Client: The target is a YdhG-like domain-containing protein from Aerococcaceae. Its site is a mostly helical surface with some adjoining loops, and the binder is an antibody Fv.

Target sequence: MSQKFKPTGQAVEAYIESLASKKKQEESRVLVKLFEEVSSYPAKIWYPGIIGFGQYNYQTPAGREGVSTLVAFAPRQARFALYLAEDFPERAELLAQLGKHKQGKMCIYVNKLADIRLDILKQMIQASLEYTVQKNNLSL

Starting design: VH: QVQLQQSGAELVKPGASVKISCKASGYTSTFDPENWVKQRPGKGLEWIGQIRFVNGQTNYNGKFKGKATLTADKSSSTAYMQFSSLTSEDSAVYFCARALYGSGGYFEYWGQGTTLTVSS VL: DIQMTQTTSSLSASLGDRVSISCRASQDILVFLNWYQQKPDGTVKLLIHYATYLQSGVPSRFSGSGFGTDYSLTITNLEQEDIATYFCQQTYYRPLTFGAGTKLEIK

Computed backbone of the complex, before any changes:
Amino acid sequence: MSQKFKPTGQAVEAYIESLASKKKQEESRVLVKLFEEVSSYPAKIWYPGIIGFGQYNYQTPAGREGVSTLVAFAPRQARFALYLAEDFPERAELLAQLGKHKQGKMCIYVNKLADIRLDILKQMIQASLEYTVQKNNLSL
Amino acid sequence: QVQLQQSGAELVKPGASVKISCKASGYTSTFDPENWVKQRPGKGLEWIGQIRFVNGQTNYNGKFKGKATLTADKSSSTAYMQFSSLTSEDSAVYFCARALYGSGGYFEYWGQGTTLTVSS
Amino acid sequence: DIQMTQTTSSLSASLGDRVSISCRASQDILVFLNWYQQKPDGTVKLLIHYATYLQSGVPSRFSGSGFGTDYSLTITNLEQEDIATYFCQQTYYRPLTFGAGTKLEIK
């Protein structure tokens, strides 16, 4: 069977409990709550171990179809990867206020939640969500 | 700055219905939910529920389900709370409050309160 | 439903004092605890969100602490304008719930 980027059906709490440290588990629960608060979608596990919020269908210009999540994060061994839109208008301004982070190819890395302002992260999640909804003409 | 303006005080008889409004001015997002809070004299605060403007999504405290109905008009940035079958237990001050940046967040802005008196 | 307990319903203090107001959740709410001030005229203002984050425009003599189930609000150099009722609120579980409040008076 091929694996595609989609919800796996894995229980979110079971996934969080599988993480290596109690600190990672606690911080993951904080992030789940923040993303759920802003998005109004329940957390779901996506391959490869991404905790996603919301779901939408897309079609590429070449006509290929897929499914994606609206916003997401992934607990990694040394950090958290935050998957937010790359081009929402407020992004640079909010990143400047976020605190310690590192930009990756398709995500924002945060080593620990104490390094960042959770209220700024919440603003980024909302701005990313609103941008994705408008850009893709979604009905939510 | 966001300001929330509520409709005026109401004096009604038991069994009546009433509709309280809450209009936001200033920056608002249709993703930011409007919350409603009850306060009886000398009592604490009770969360009634919330409504999200973007899609009308509601979440109610089970204690108020069937008693209160929340609606919203996103074009006017106005939320409404309607009560039915009023009793003296419904006499209270009712606040609207805007939770910025998410539907369960903290309440950044509060309306002035609307006093509801249910008297025979 | 999550019960939020403020064991002290009323507090008397003198100007310049340091006071602390306690709030306990019946279950772990991580950091999702907020503090509100209600002035005698009935107006309500957010003081602190997510346990420790001071709202813009709130004096630095206000601070919050806690994680899990136990939280506190601390006011230093108490001033006349601090006469109010203080409520904690949790936002981790639905329904959102408030503590019963702690009334602060000047003696």

Consultant: The structures and binding changes we discuss all come from computation, not measurement. H: and L: mark the binder's heavy and light chains, target residues have no prefix, and numbering runs sequentially along each chain.

Client: What happens with H:Ser103 to Lys and H:Tyr106 to Thr?

Consultant: Computed binding goes down sharply. In CDR-H3, H:Ser103 hydrogen-bonds to the Glu37 backbone, while H:Tyr106 grazes Asp119 and Lys122. The mutant has no reliable placement on the target, so its contacts cannot explain the drop.

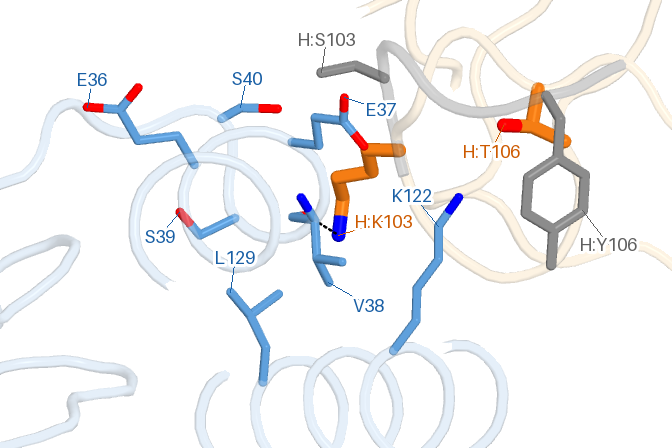
H:Ser103 to Lys and H:Tyr106 to Thr near Glu37 and Lys122, with old side chains gray, new ones orange and target residues blue. In every panel, a dashed line is a polar contact in that particular model; only those that persist from model to model count as bonds in the text.

Client: What about H:Phe31 to Ile, L:His49 to Asn and L:Tyr92 to Asp?

Consultant: That set is predicted to be very harmful. H:Phe31 rests against Leu129, Glu130, Val133 and Leu140, L:His49 hydrogen-bonds to Asp119, and L:Tyr92 holds Lys33. Removing these rings may cost packing, but the mutant's position is too uncertain to tell.

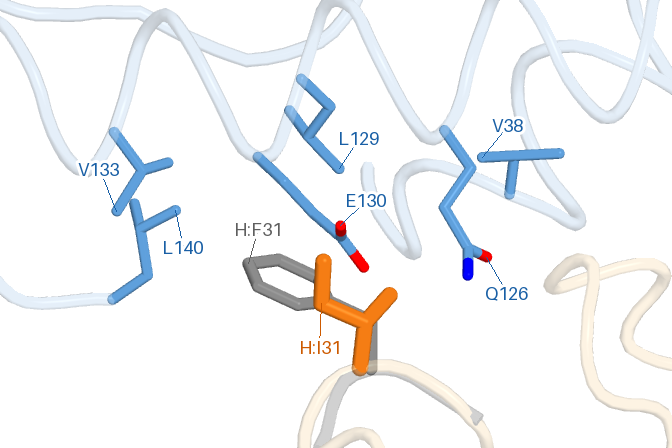
H:Phe31 to Ile, overlaid on the earlier pose beside Leu129, Val133 and Leu140.

Client: And H:Tyr101 to Phe with L:Tyr93 to Thr?

Consultant: Computed binding falls a long way. H:Tyr101 lies against Lys122, Gln123 and Gln126, whereas L:Tyr93 has no lasting contact. No dependable pose emerges, and the old contacts offer no clear cause.

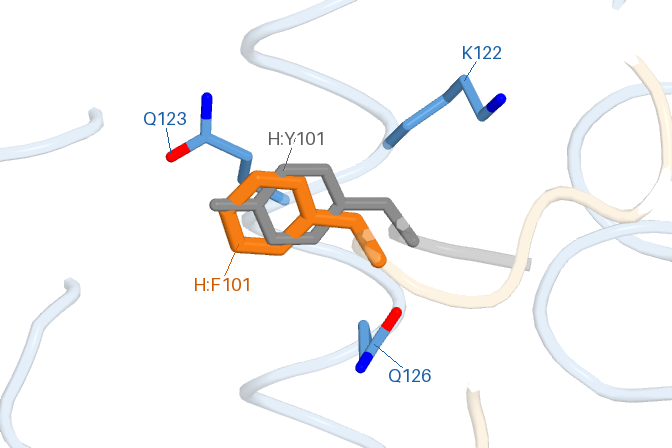
H:Tyr101 to Phe beside Lys122, Gln123 and Gln126.

Client: Suppose H:Tyr101 to Phe comes with H:Arg52 to Lys and H:Gly105 to Gln?

Consultant: This too is predicted to be very harmful. H:Arg52 hydrogen-bonds to Ser40 and the backbones of Val38 and Ser39, and H:Gly105 skims Glu37 and Lys122. Lysine may not reproduce arginine's spread of hydrogen bonds, though there is no trustworthy pose to check.

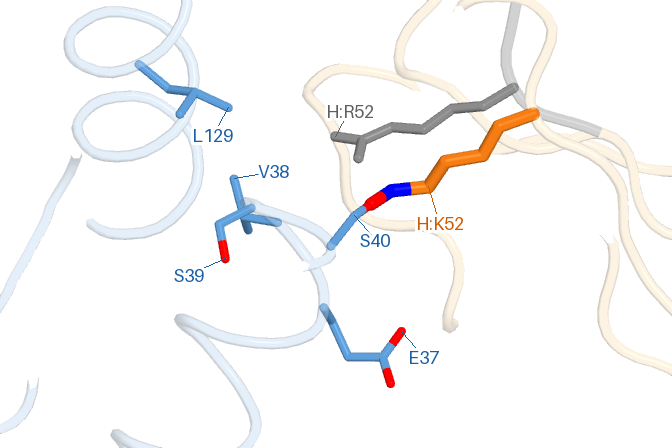
H:Arg52 to Lys beside Val38, Ser39 and Ser40.

Client: How do L:Leu30 to Gln, L:His49 to Arg and L:Tyr53 to Trp fare?

Consultant: They send computed binding far down, so the start remains the working design. L:Leu30 contacts Arg29 and Val30, L:His49 meets Asp119, and L:Tyr53 lies along Arg117 to Asp119, bonding to the Leu118 backbone. Larger residues might crowd that stretch, but the mutant's placement is unresolved.

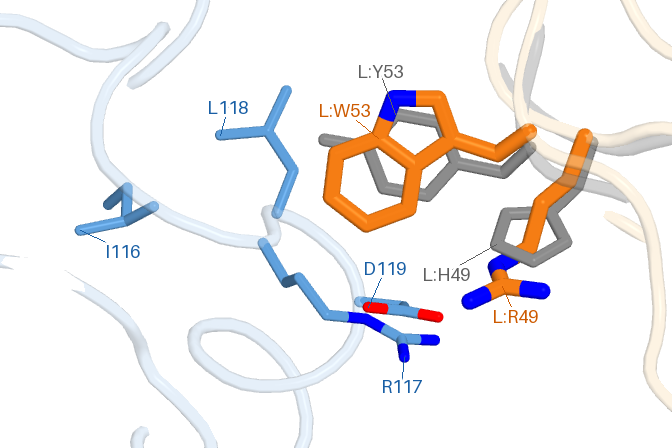
L:Tyr53 to Trp and L:His49 to Arg, overlaid on the earlier pose beside Ile116 through Asp119.

Client: What of H:Ser103 to Lys with H:Phe107 to Arg?

Consultant: The pair is predicted to be helpful, and it enters the working design. H:Lys103 gives up serine's bonds to Glu37 and only brushes Gln123, and neither residue at H:107 steadily touches the target. H:Arg52 also loses its bonds to Ser39 and Ser40, and L:Phe32 leaves Leu34, so the contacts do not explain the gain. The same lysine fares badly alongside H:Thr106, which suggests that context matters.

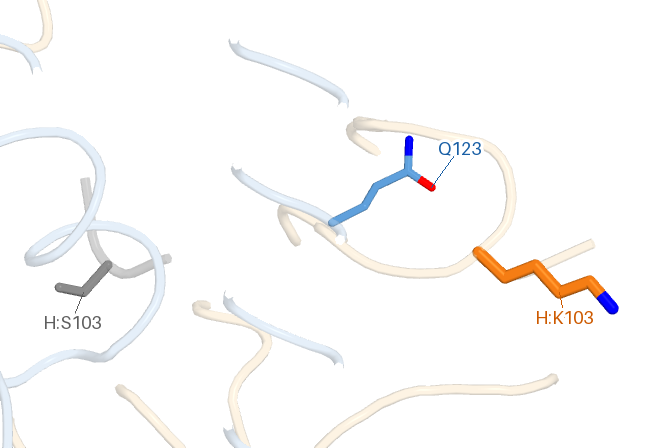
H:Ser103 to Lys near Gln123, with the old binder overlaid on the new pose.

Client: From there, what do H:Gly105 to Ser, H:Arg107 to Phe and L:Arg94 to Tyr do?

Consultant: Computed binding goes down steeply. H:105 trades a faint contact with Gln123 for one with Glu37, L:Tyr94 just reaches Lys33, and L:Phe32 regains Leu34. H:107 still has no steady contact. None of this accounts for so large a loss.

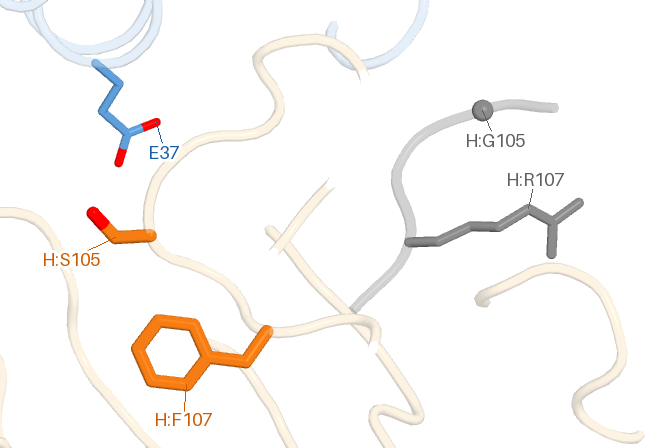
H:Gly105 to Ser and H:Arg107 to Phe with Glu37, the old binder overlaid on the new pose.

Client: And H:Gly105 to Asn, H:Arg107 to Phe and L:Ile29 to Val?

Consultant: They are predicted to be very harmful, even though H:Asn105 gains a hydrogen bond to Glu37. The other edited positions make no steady contact before or after. Both mutants that remove H:Arg107 suffer, so it may help indirectly, perhaps by shaping CDR-H3, but both also alter H:105.

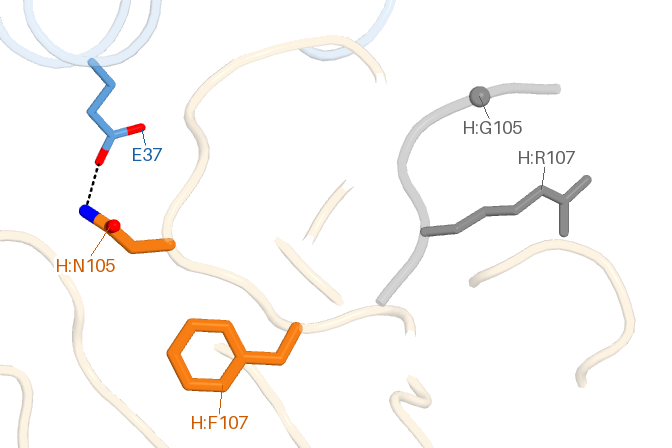
H:Gly105 to Asn and H:Arg107 to Phe with Glu37, the old binder overlaid on the new pose.

Client: What follows from H:Asp32 to Ser, H:Lys103 to Ser and L:Tyr92 to Trp?

Consultant: A large drop in computed binding. In the working design, H:Asp32 hydrogen-bonds to Gln126, H:Lys103 grazes Gln123, and L:Tyr92 holds Lys33 through packing and a backbone hydrogen bond. The mutant finds no convincing pose, leaving the cause open.

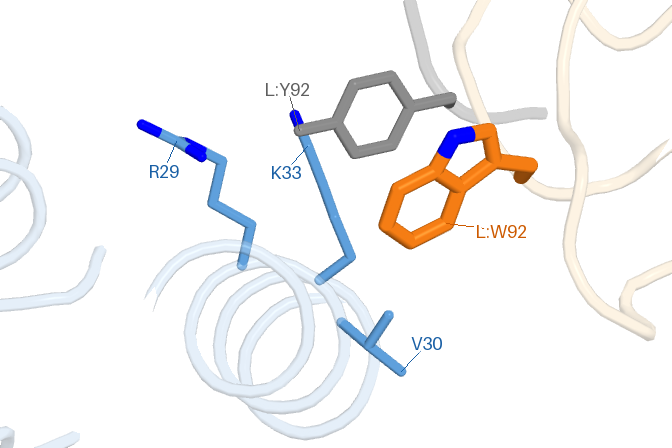
L:Tyr92 to Trp beside Arg29, Val30 and Lys33.

Client: How about H:Tyr106 to Phe, L:Leu30 to Gly and L:Tyr92 to Phe?

Consultant: Together they are predicted to be strongly harmful. L:Phe92 keeps the Lys33 contacts, but L:Gly30 has no side chain to cover Arg29 and Val30, and H:Phe106 loosens against Lys122. L:Tyr53 also loses packing with Arg117 and Leu118, while L:Arg94 nears the similarly charged Lys33. Lost packing and repulsion plausibly both contribute.

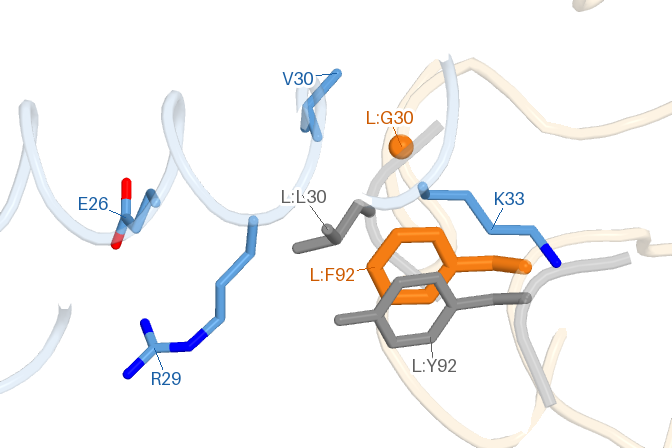
L:Tyr92 to Phe and L:Leu30 to Gly beside Arg29, Val30 and Lys33.

Client: What about H:Gly104 to Leu with L:Tyr50 to Phe?

Consultant: Computed binding goes down heavily. L:Tyr50 sits against Leu34, Leu118 and Lys122 and hydrogen-bonds to Glu37 and Lys122, whereas phenylalanine keeps only Leu118. The missing hydroxyl is a likely factor. However, H:104 could matter without steady contact, since leucine restricts a backbone that glycine leaves flexible.

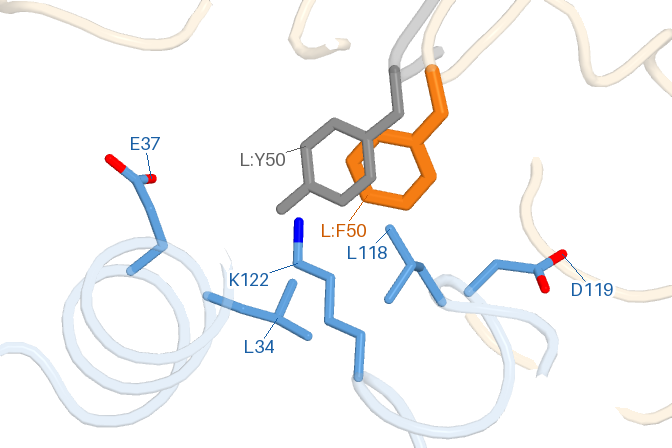
L:Tyr50 to Phe among Leu34, Glu37, Leu118 and Lys122.

Client: And H:Pro33 to Asn, H:Gln57 to Glu and L:Ile29 to Val?

Consultant: This mutant is predicted to be harmful, though less severely. H:Asn33 newly brushes Glu37, H:57 still skims Ser40, and L:29 stays out of steady contact. H:Arg52 recovers its bond to Ser40, but H:Phe31 loses Leu140 and H:Asp32 its bond to Gln126. Removing the neighboring proline may unsettle CDR-H1.

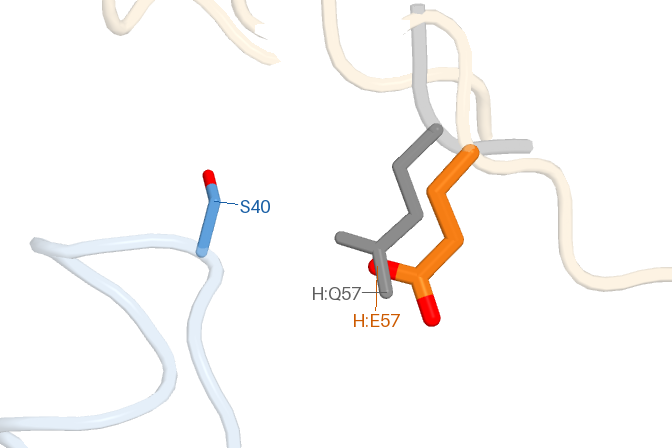
H:Gln57 to Glu beside Ser40.

Client: What happens with H:Gly104 to Ala, L:Phe32 to Val and L:Tyr53 to Leu?

Consultant: Computed binding drops greatly. L:Phe32 covers Val30 and Lys33, and L:Tyr53 covers Arg117 to Asp119. Smaller aliphatic residues may not span those surfaces, and leucine has no hydroxyl to offer the Leu118 backbone. Without a reliable mutant pose, that remains inference.

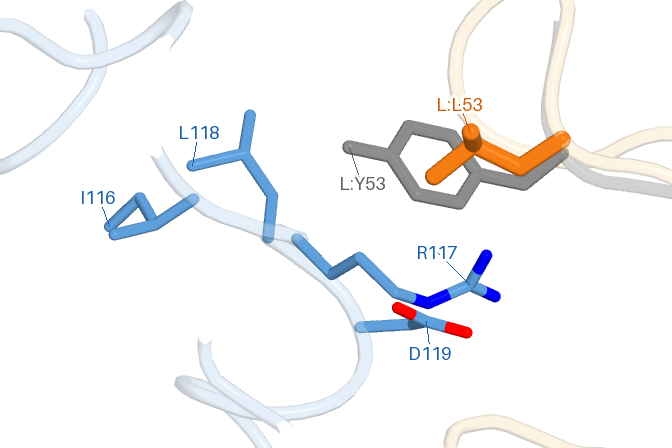
L:Tyr53 to Leu, overlaid on the earlier pose beside Arg117, Leu118 and Asp119.

Client: How do H:Tyr106 to Trp, L:Phe32 to Tyr and L:Tyr50 to His compare?

Consultant: They are predicted to be very harmful. H:106 moves from Lys122 to Gln123, and L:Tyr32 adds bonds to the Val30 and Leu34 backbones, but L:His50 only grazes Leu34, Glu37 and Lys122. The binder shifts, breaking the bonds from H:Asp32 to Gln126 and L:Tyr53 to Leu118. The new bonds apparently cannot repay those losses.

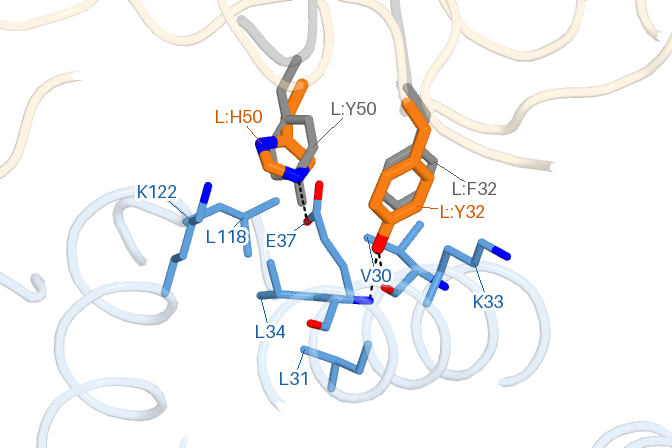
L:Phe32 to Tyr and L:Tyr50 to His near Val30, Leu34, Glu37 and Lys122.

Client: What of H:Phe31 to Leu, H:Gly105 to Tyr and L:Leu96 to Tyr?

Consultant: Computed binding goes up, and all three join the working design. H:Leu31 keeps Leu129, Glu130 and Leu140 but loses Val133. H:Tyr105 turns a faint touch on Gln123 into a hydrogen bond through its own backbone. L:Tyr96 bonds to Lys33 where leucine has no steady contact, plausibly because its longer side chain brings a hydroxyl within reach.

Elsewhere, H:Lys103 meets Glu93, and H:Asn55 and L:Tyr53 gain bonds to the backbones of Leu140 and Ile116, respectively. No single edit can take the credit.

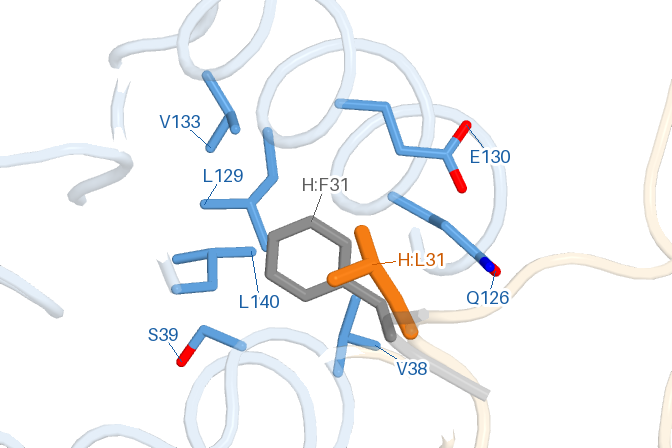
H:Phe31 to Leu beside Leu129, Glu130, Val133 and Leu140.

Client: And H:Leu31 to Phe with H:Tyr106 to Thr?

Consultant: That is predicted to be harmless, with computed binding about level, so the working design stays. H:Phe31 regains Val133, and H:106 lightly touches Asp119 and Gln123 instead of Lys122 and Gln123. CDR-H2 trades Leu140 contacts for bonds to Ser40, L:Tyr53 loses its Ile116 bond, and L:Asp28 approaches the like-charged Glu26. Gains and losses may cancel, and H:31 seems to accept either hydrophobic residue here.

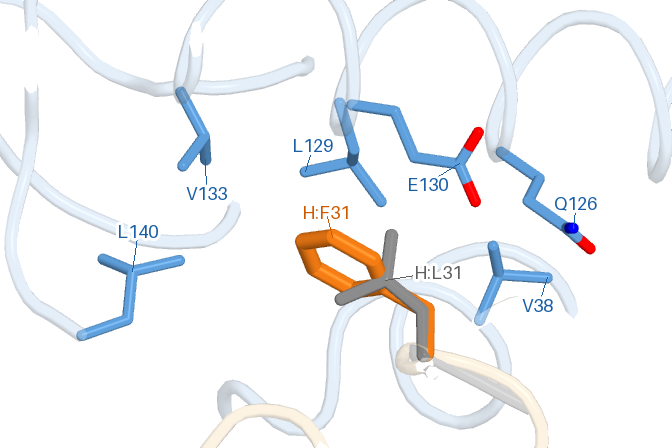
H:Leu31 to Phe beside Leu129, Glu130, Val133 and Leu140.

Client: Which design is best overall?

Consultant: The working design carrying H:Phe31 to Leu, H:Ser103 to Lys, H:Gly105 to Tyr, H:Phe107 to Arg and L:Leu96 to Tyr. Its computed binding is far better than the start's, and its interface is modelled with confidence.

Final design: VH: QVQLQQSGAELVKPGASVKISCKASGYTSTLDPENWVKQRPGKGLEWIGQIRFVNGQTNYNGKFKGKATLTADKSSSTAYMQFSSLTSEDSAVYFCARALYGKGYYREYWGQGTTLTVSS VL: DIQMTQTTSSLSASLGDRVSISCRASQDILVFLNWYQQKPDGTVKLLIHYATYLQSGVPSRFSGSGFGTDYSLTITNLEQEDIATYFCQQTYYRPYTFGAGTKLEIK

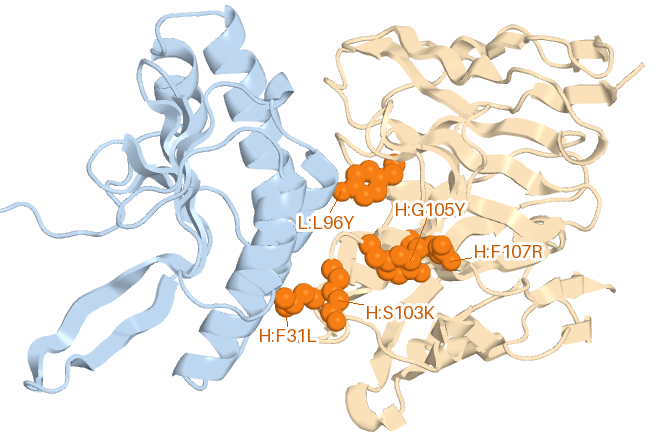
The whole final complex, with the target pale blue, the binder pale orange and side chains that differ from the start as orange spheres.

Client: So what does this target want from a binder?

Consultant: The predictions favor an aromatic light-chain surface, with L:Tyr50 against Leu34, Leu118 and Lys122, and L:Tyr53 packing and hydrogen-bonding along Ile116 to Asp119. They favor hydrophobic cover for Val30 from L:Leu30 and L:Phe32, and hydrogen-bond acceptors around Lys33, supplied by L:Tyr96 and the backbones of L:Thr91 and L:Tyr92.

On the heavy chain, they favor leucine or phenylalanine at H:31 against Leu129 and Leu140, H:Arg52 near Glu37 and Ser40, and H:Tyr101 across Lys122, Gln123 and Gln126. The preferred CDR-H3 offers backbone bonds to Gln123 and carries H:Lys103, H:Tyr105 and H:Arg107.

Mutants that shrink the light chain's contact residues, replace L:Tyr50, L:Tyr53 or H:Tyr101, or remove H:Arg107 are strongly disfavored. Every mutant combines edits, so these preferences for individual positions remain inferences.